Researcher: The target is an archaeal protein of the ribosomal L7Ae/L30e/S12e/Gadd45 family, or possibly one domain of it. The site we are considering spans a helix, a loop and the neighbouring strands. Our binder is a nanobody, and both chains are numbered sequentially, without an antibody scheme.

Target sequence: MAKAQDKTVKDIKALLEKKKILIGTKTTLKALRAGKLAKAFLAINCSEATKEDLRHYTTGSSVEVVQTHLNSEELGVVCKKSFTVSLLGVLK

Starting nanobody: QVQLVESGGGLVQSGDSLRLSCTASGRISSFDVMGWYRQAPGKRRELVADISSGGSTNYADSVKGRFTISRDNTKDTVYLQMNSLKPEDTAVYYCNAYRKLPFGTYWGKGTQVTVSS

Structure prediction before any mutation:
Amino acid sequence: MAKAQDKTVKDIKALLEKKKILIGTKTTLKALRAGKLAKAFLAINCSEATKEDLRHYTTGSSVEVVQTHLNSEELGVVCKKSFTVSLLGVLK
Amino acid sequence: QVQLVESGGGLVQSGDSLRLSCTASGRISSFDVMGWYRQAPGKRRELVADISSGGSTNYADSVKGRFTISRDNTKDTVYLQMNSLKPEDTAVYYCNAYRKLPFGTYWGKGTQVTVSS
């Protein structure tokens, strides 16, 4: 009954408690370019421009990028934010 | 989630051959590109070879003519045949998979290849 989507939400919540998450596209891409990320999660409605940047900057790095089944409003709720969230970064 | 598991690394002598395998937990036909990267201590991770779902291959100049990438969709496995190994090929070799729909990039944990003179 538990699905990969439920596991992803659980993983994100655990990482939030450990303060290992960067919230937001700009902050996440900056950390990615600096080599500080281990992983990224994106909303299902994340822009094509952001996906292109992710593809570009993760080529040749160990950073995994996973599209969630959550839209940006739902991902914002998971992060306990009053704004939409398209991209999360997980720090090394 | 997709898991990639590398195998086939080891310690060999200059001139030897090794074959690396990368097995996916899901269907590799869902990926647009799969490939191999390597990272030596103190160096950046670099592309070694990749292969598209349509079978097109790309190789780093340093391995052309010595290494061959291939895929077997029935076994959900990508291979790297490494011939005429040199000490300069010593690195951790990582499997990578990329797809656009649903968007994702995935990495294995790596397998060590060590080539002694």

Modeller: Every structure and binding effect we discuss is a prediction, and none is a measurement. Each candidate is compared with the baseline, the best design up to that point.

Researcher: Take Phe103Asn, in the binder's CDR3 loop. What does the phenylalanine touch, and what happens?

Modeller: The starting design has no reliable pose, so no contacts can be assigned. Predicted binding is reduced. The asparagine version has no reliable pose either, which leaves the reason unclear.

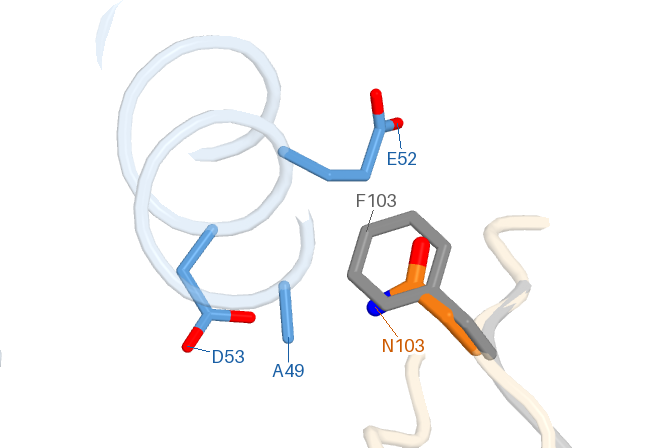
Phe103Asn near target Ala49, Glu52 and Asp53 (blue), with the old side chain (gray) overlaid on the pose of the new one (orange). In every panel, a dashed line is a polar contact in that particular model; the description keeps to bonds found in a majority of the models.

Researcher: And Phe103Met, from the same start?

Modeller: Predicted binding is improved, and this becomes the baseline. A defined pose appears, with Met103 against Lys51, Leu54 and Arg55 of the target helix and Val65 and Gln67 of its strand. Its backbone hydrogen-bonds to target Gln67, including a backbone-to-backbone bond. A flexible, nonpolar side chain probably suits the space between helix and strand.

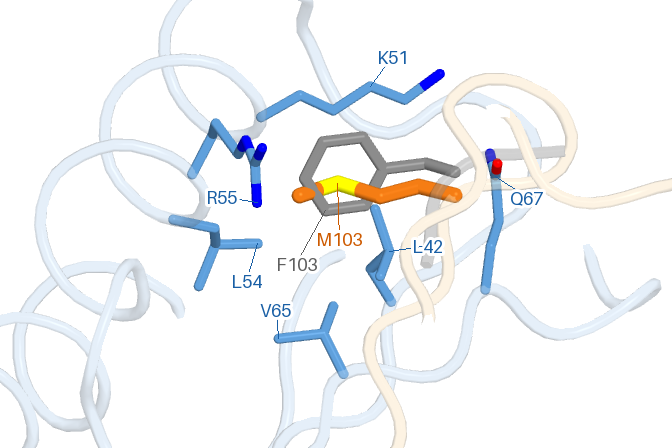
Phe103Met with target Leu42, Lys51, Leu54, Arg55, Val65 and Gln67.

Researcher: Binder Tyr98, also in CDR3, rests against target Arg55. What about Tyr98Phe?

Modeller: It is far inferior by the score, and the pose becomes uncertain. Only the hydroxyl is removed, so that group seems to matter, though the modelled contacts don't show why.

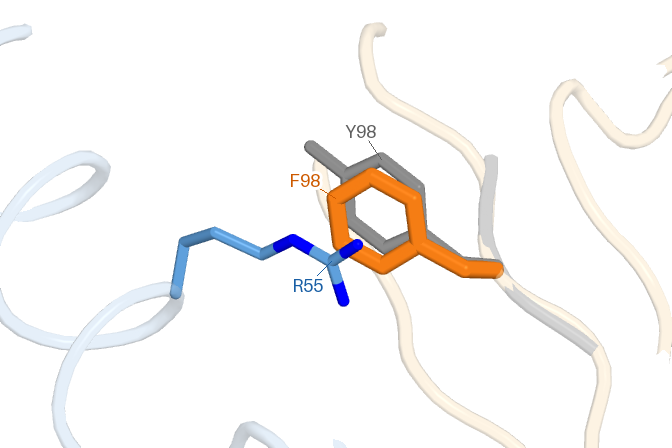
Tyr98Phe overlaid on the baseline pose, beside target Arg55.

Researcher: Consider Met103Phe/Gly104Ser. The methionine bridges the target's helix and strand, while the glycine just grazes target Val65.

Modeller: The pair is predicted to impair binding severely, and no dependable pose remains. It brings back the phenylalanine of the equally unsettled start, but serine may share the blame.

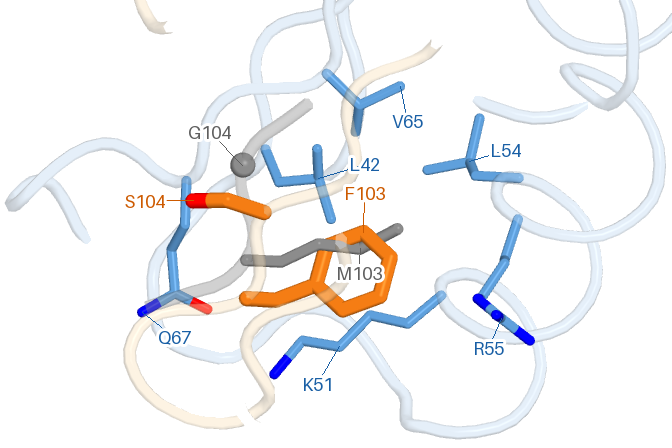
Met103Phe/Gly104Ser with target Leu42, Lys51, Leu54, Arg55, Val65 and Gln67.

Researcher: Suppose Tyr98Asn replaces the ring on target Arg55 with a small polar group?

Modeller: Predicted binding is greatly reduced, with no convincing pose. Taken with the phenylalanine result, this suggests that neither polarity nor a ring is enough alone.

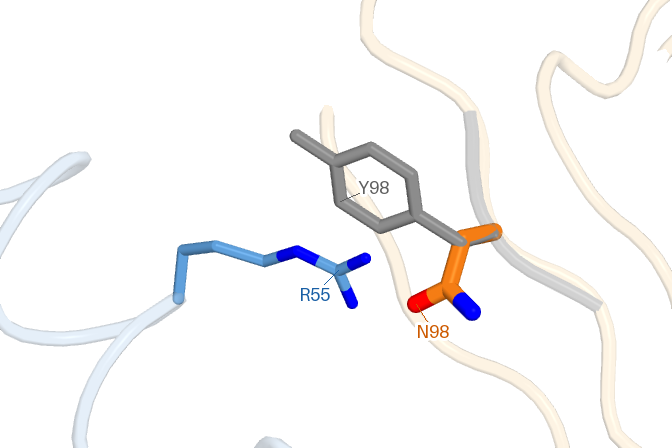
Tyr98Asn overlaid on the baseline pose, beside target Arg55.

Researcher: Binder Thr105 touches target Val65, and their backbones share a hydrogen bond. How does Thr105Leu fare?

Modeller: It is far superior by the score and is carried forward. Leu105 keeps both interactions with Val65 and also reaches target Thr58. The larger, nonpolar side chain likely covers this patch more fully.

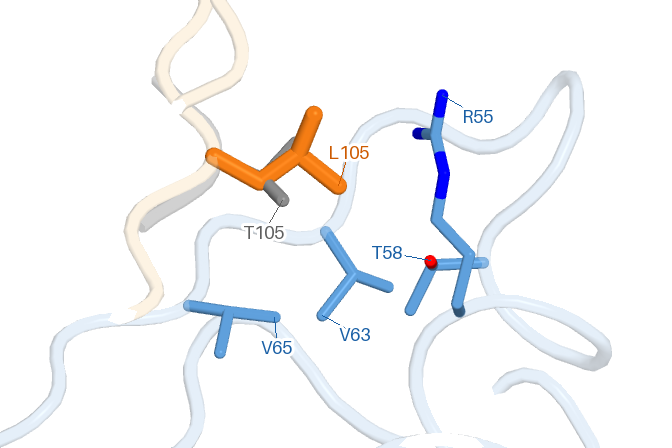
Thr105Leu with target Arg55, Thr58, Val63 and Val65.

Researcher: What about Pro102His/Met103His? The proline leans on target Gln67, and the methionine sits between helix and strand.

Modeller: Predicted binding is sharply reduced, and the binder has no settled placement. A polar ring may fit the methionine's niche poorly, or losing proline may loosen the loop. This candidate cannot separate the two.

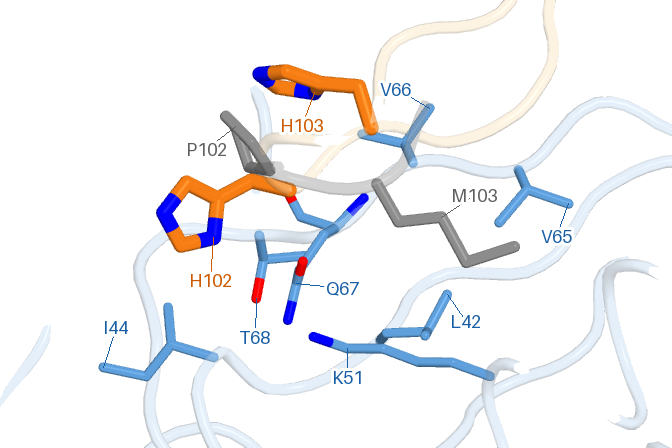
Pro102His/Met103His overlaid on the baseline pose, with target residues including Lys51, Val65 and Gln67.

Researcher: Now Gly104Leu/Leu105Ile. The glycine scarcely meets target Val65, and the leucine contacts target Thr58 and Val65.

Modeller: Together they are predicted to improve binding greatly, giving a new baseline. Leu104 lies against target Val66. Ile105 trades target Thr58 for Arg55 and keeps its packing and backbone bond with Val65.

Nearby, binder Tyr106 gains contact with target Glu64, while framework Trp107 loses a backbone hydrogen bond to it. Framework Arg45 now hydrogen-bonds to target Ser62 and packs against Ser61 instead. Added nonpolar burial and isoleucine's liking for strands could both help, but neither mutation can take sole credit.

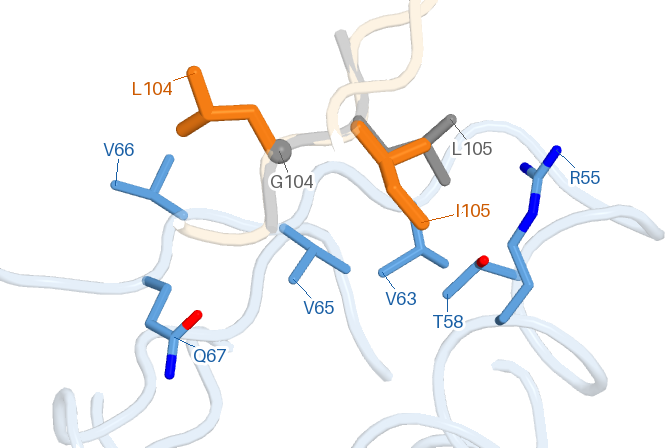
Gly104Leu/Leu105Ile with target Arg55, Thr58, Val63, Val65, Val66 and Gln67.

Researcher: Tyr98Glu puts a negative charge where the ring meets target Arg55. What follows?

Modeller: A large reduction in predicted binding. Glu98 finds no lasting partner, so no steady salt bridge forms. Binder Arg45 loses its contacts with target Gly60, Ser61 and Ser62. New hydrogen bonds from binder Gln1 to target Asp11 and binder Trp107 to target Glu64 evidently don't compensate.

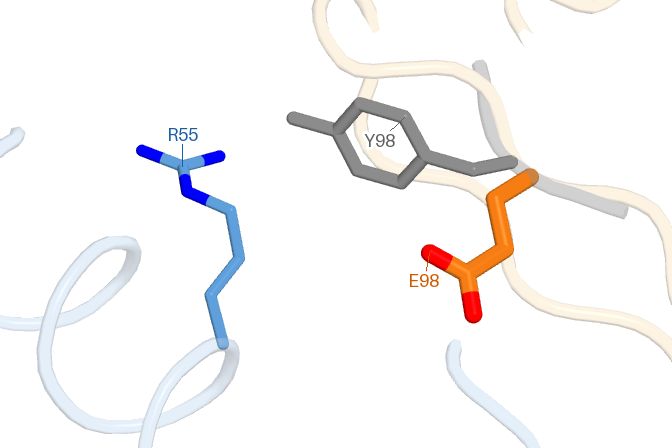
Tyr98Glu beside target Arg55.

Researcher: And Tyr98His/Pro102Trp, changing the residues on target Arg55 and Gln67?

Modeller: That candidate is much inferior by the score and lacks a trustworthy pose. Histidine may be too short, or tryptophan too bulky, but their effects are entangled.

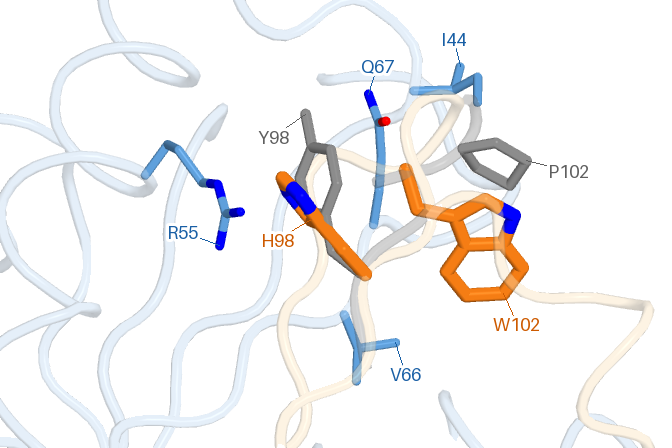
Tyr98His/Pro102Trp overlaid on the baseline pose, with target Ile44, Arg55, Val66 and Gln67.

Researcher: What does Met103Phe do alone on this baseline, where methionine still spans the target's helix and strand?

Modeller: It is predicted to impair binding strongly. Phe103 keeps the hydrogen bonds to target Gln67 and most of the packing, gaining target Leu42 and losing Arg55. Binder Pro102 comes off Gln67, and binder Trp107 loses its bond to the target Val63 backbone. The rigid ring seems to fit at its neighbours' expense.

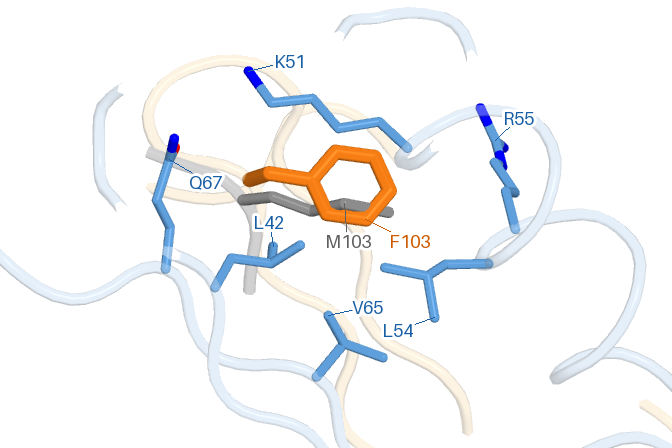
Met103Phe with target Leu42, Lys51, Leu54, Arg55, Val65 and Gln67.

Researcher: Take Tyr98Thr/Ile105Leu. Both current residues touch target Arg55, and the isoleucine also holds target Val65.

Modeller: Predicted binding is greatly reduced. Thr98 has no stable contact, and Leu105 retains only Val65. Binder Arg45 lets go of target Ser61 and Ser62, and binder Trp107 leaves target Thr59. Since leucine served an earlier baseline, I suspect the missing tyrosine, though this pair doesn't isolate it.

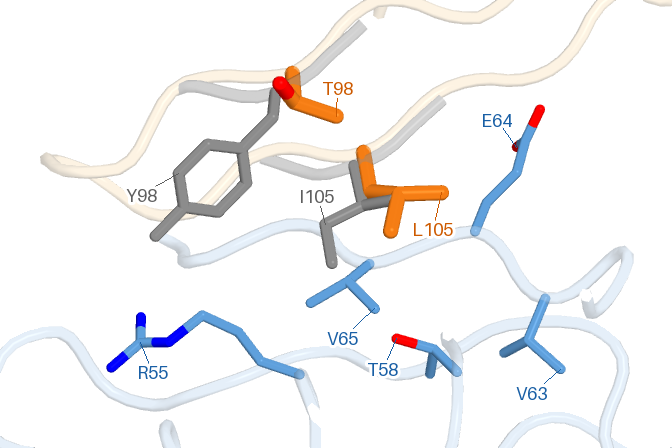
Tyr98Thr/Ile105Leu with target Arg55, Thr58, Val63, Glu64 and Val65.

Researcher: How about Pro102Gln, at the contact with target Gln67?

Modeller: By the score it is far inferior, and the pose is no longer reliable. Proline restricts the backbone, so it may hold CDR3 in shape to meet the target strand.

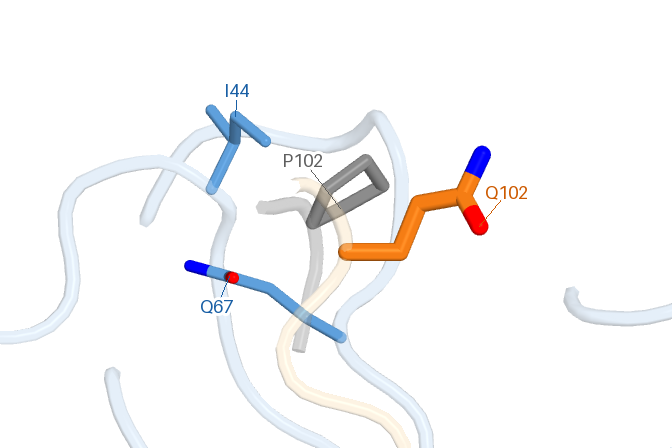
Pro102Gln overlaid on the baseline pose, with target Ile44 and Gln67.

Researcher: Tyr98Thr/Met103Phe changes the ring on target Arg55 and the methionine between helix and strand. What is predicted?

Modeller: Binding is predicted to be heavily impaired. Thr98 makes no persistent contact. Phe103 reaches the same target residues as methionine, but binder Pro102 loses target Gln67 and binder Ile105 loses target Arg55. The proline contact also disappears with Met103Phe alone, which hints that the ring displaces the loop.

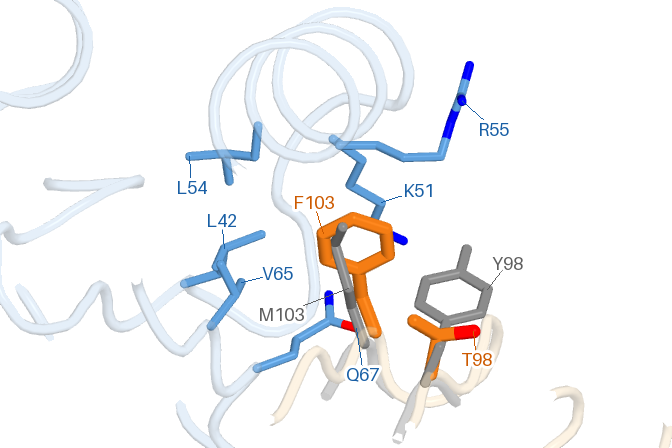
Tyr98Thr/Met103Phe with target Leu42, Lys51, Leu54, Arg55, Val65 and Gln67.

Researcher: Binder Leu101 only brushes target Lys51. What about Leu101Lys?

Modeller: Predicted binding is essentially unchanged, so the baseline stays. Lys101 has no regular contact with the target, and the leucine probably contributes little.

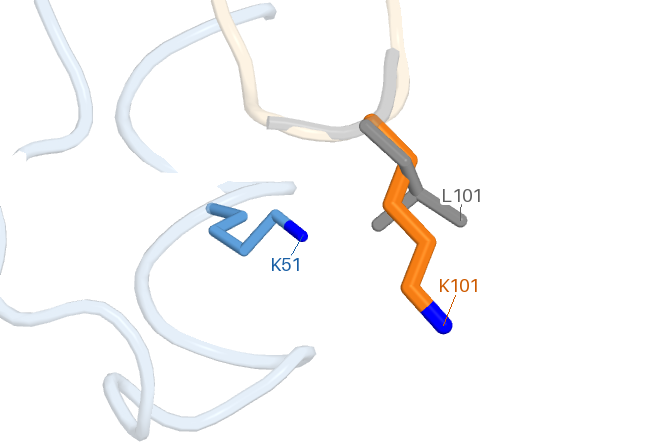
Leu101Lys near target Lys51.

Researcher: Consider Ile105Phe/Tyr106Leu. The isoleucine lies on target Arg55 and Val65, and the tyrosine on target Glu64 and Val66.

Modeller: Predicted binding falls a long way. Phe105 keeps Val65 and the backbone bond but swaps Arg55 for target Thr58. Leu106 hardly reaches Glu64 and loses Val66. Binder Arg45 exchanges its hydrogen bond to target Ser62 for packing, and binder Trp107 leaves target Thr59 while gaining a backbone bond to Glu64. Poorer coverage of the strand is a plausible cause, but either mutation could be responsible.

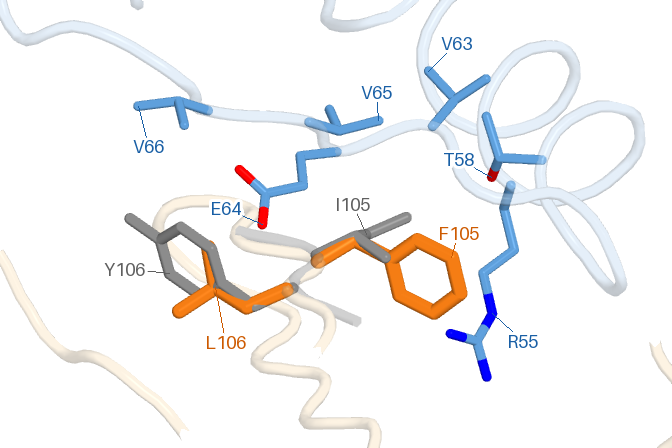
Ile105Phe/Tyr106Leu with target Arg55, Thr58, Val63, Glu64, Val65 and Val66.

Researcher: And Tyr98Asp/Tyr106Pro, replacing one ring on target Arg55 and another on target Glu64 and Val66?

Modeller: It is markedly inferior by the score, with no credible pose. Both aromatic contacts are removed, and proline could also distort the backbone alongside the target strand. Their shares are unknown.

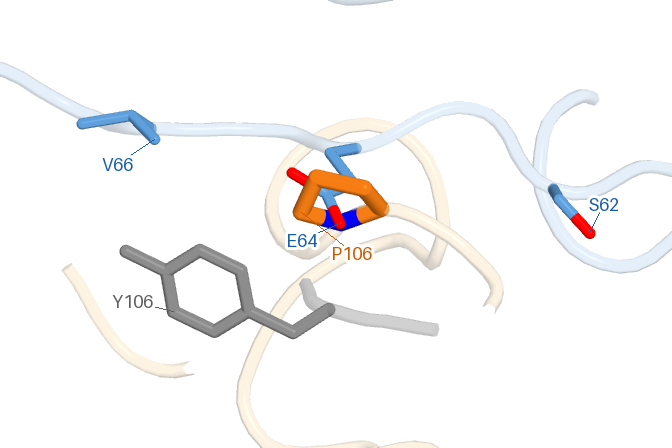
The Tyr106Pro mutation overlaid on the baseline pose, with target Ser62, Glu64 and Val66.

Researcher: Binder Leu104 sits against target Val66. What does Leu104Ser do?

Modeller: Predicted binding is reduced. Ser104 loses Val66 and only skims target Val65, much as glycine does. This single mutation suggests that leucine's nonpolar packing makes its own contribution.

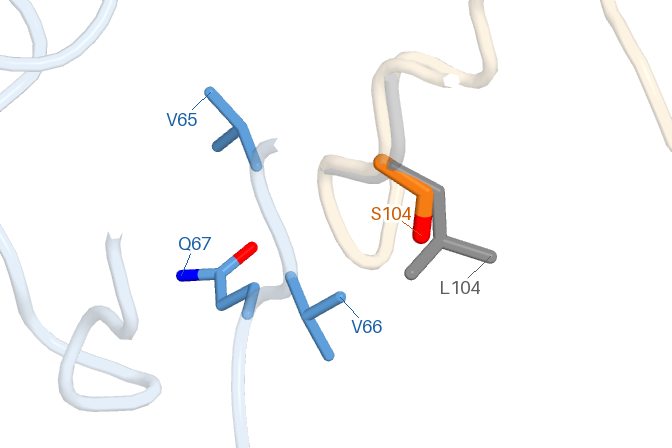
Leu104Ser with target Val65, Val66 and Gln67.

Researcher: And Leu101Ile, at the faint contact with target Lys51?

Modeller: The two designs are about level by the score, and the baseline is kept. Ile101, like lysine, has no consistent partner, so this position appears peripheral.

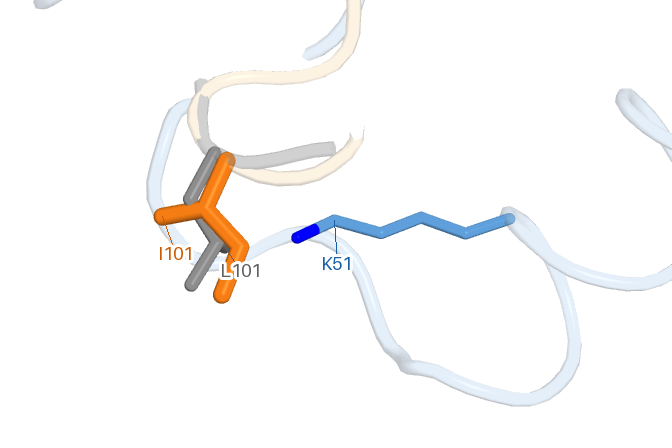
Leu101Ile near target Lys51.

Researcher: Which design comes out best overall?

Modeller: The one carrying Phe103Met/Gly104Leu/Thr105Ile. Its predicted binding is greatly improved over the start, and its interface is modelled with confidence.

Final nanobody: QVQLVESGGGLVQSGDSLRLSCTASGRISSFDVMGWYRQAPGKRRELVADISSGGSTNYADSVKGRFTISRDNTKDTVYLQMNSLKPEDTAVYYCNAYRKLPMLIYWGKGTQVTVSS

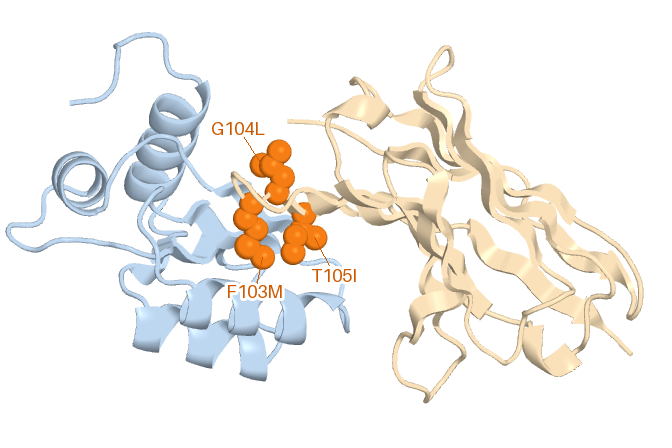
The whole final complex, with the target pale blue, the binder pale orange and the side chains that differ from the start as orange spheres.

Researcher: So what does this target want from a binder?

Modeller: The predictions favor a CDR3 that runs along the target strand, with backbone hydrogen bonds from binder position 103 to target Gln67 and from 105 to target Val65. They favor flexible methionine at 103 and a branched nonpolar residue at 105, both facing the helix, with leucine at 104 on target Val66.

Around that core, they favor keeping binder Tyr98 on target Arg55, Pro102 on target Gln67 and, less certainly, Tyr106 on target Glu64 and Val66. The framework adds contacts that no mutation probes directly: Tyr37 and Trp107 on target Thr59, Arg45 and Trp107 along the target loop from Gly60 to Val63, and Gln1 bonded to target Lys39.

Binder position 101 tolerates both replacements tried. The changes to avoid, by these predictions, are a ring or small polar residue at 103, a small side chain at 104, and any loss of Pro102 or Tyr98, even for a charge that seems to complement the target.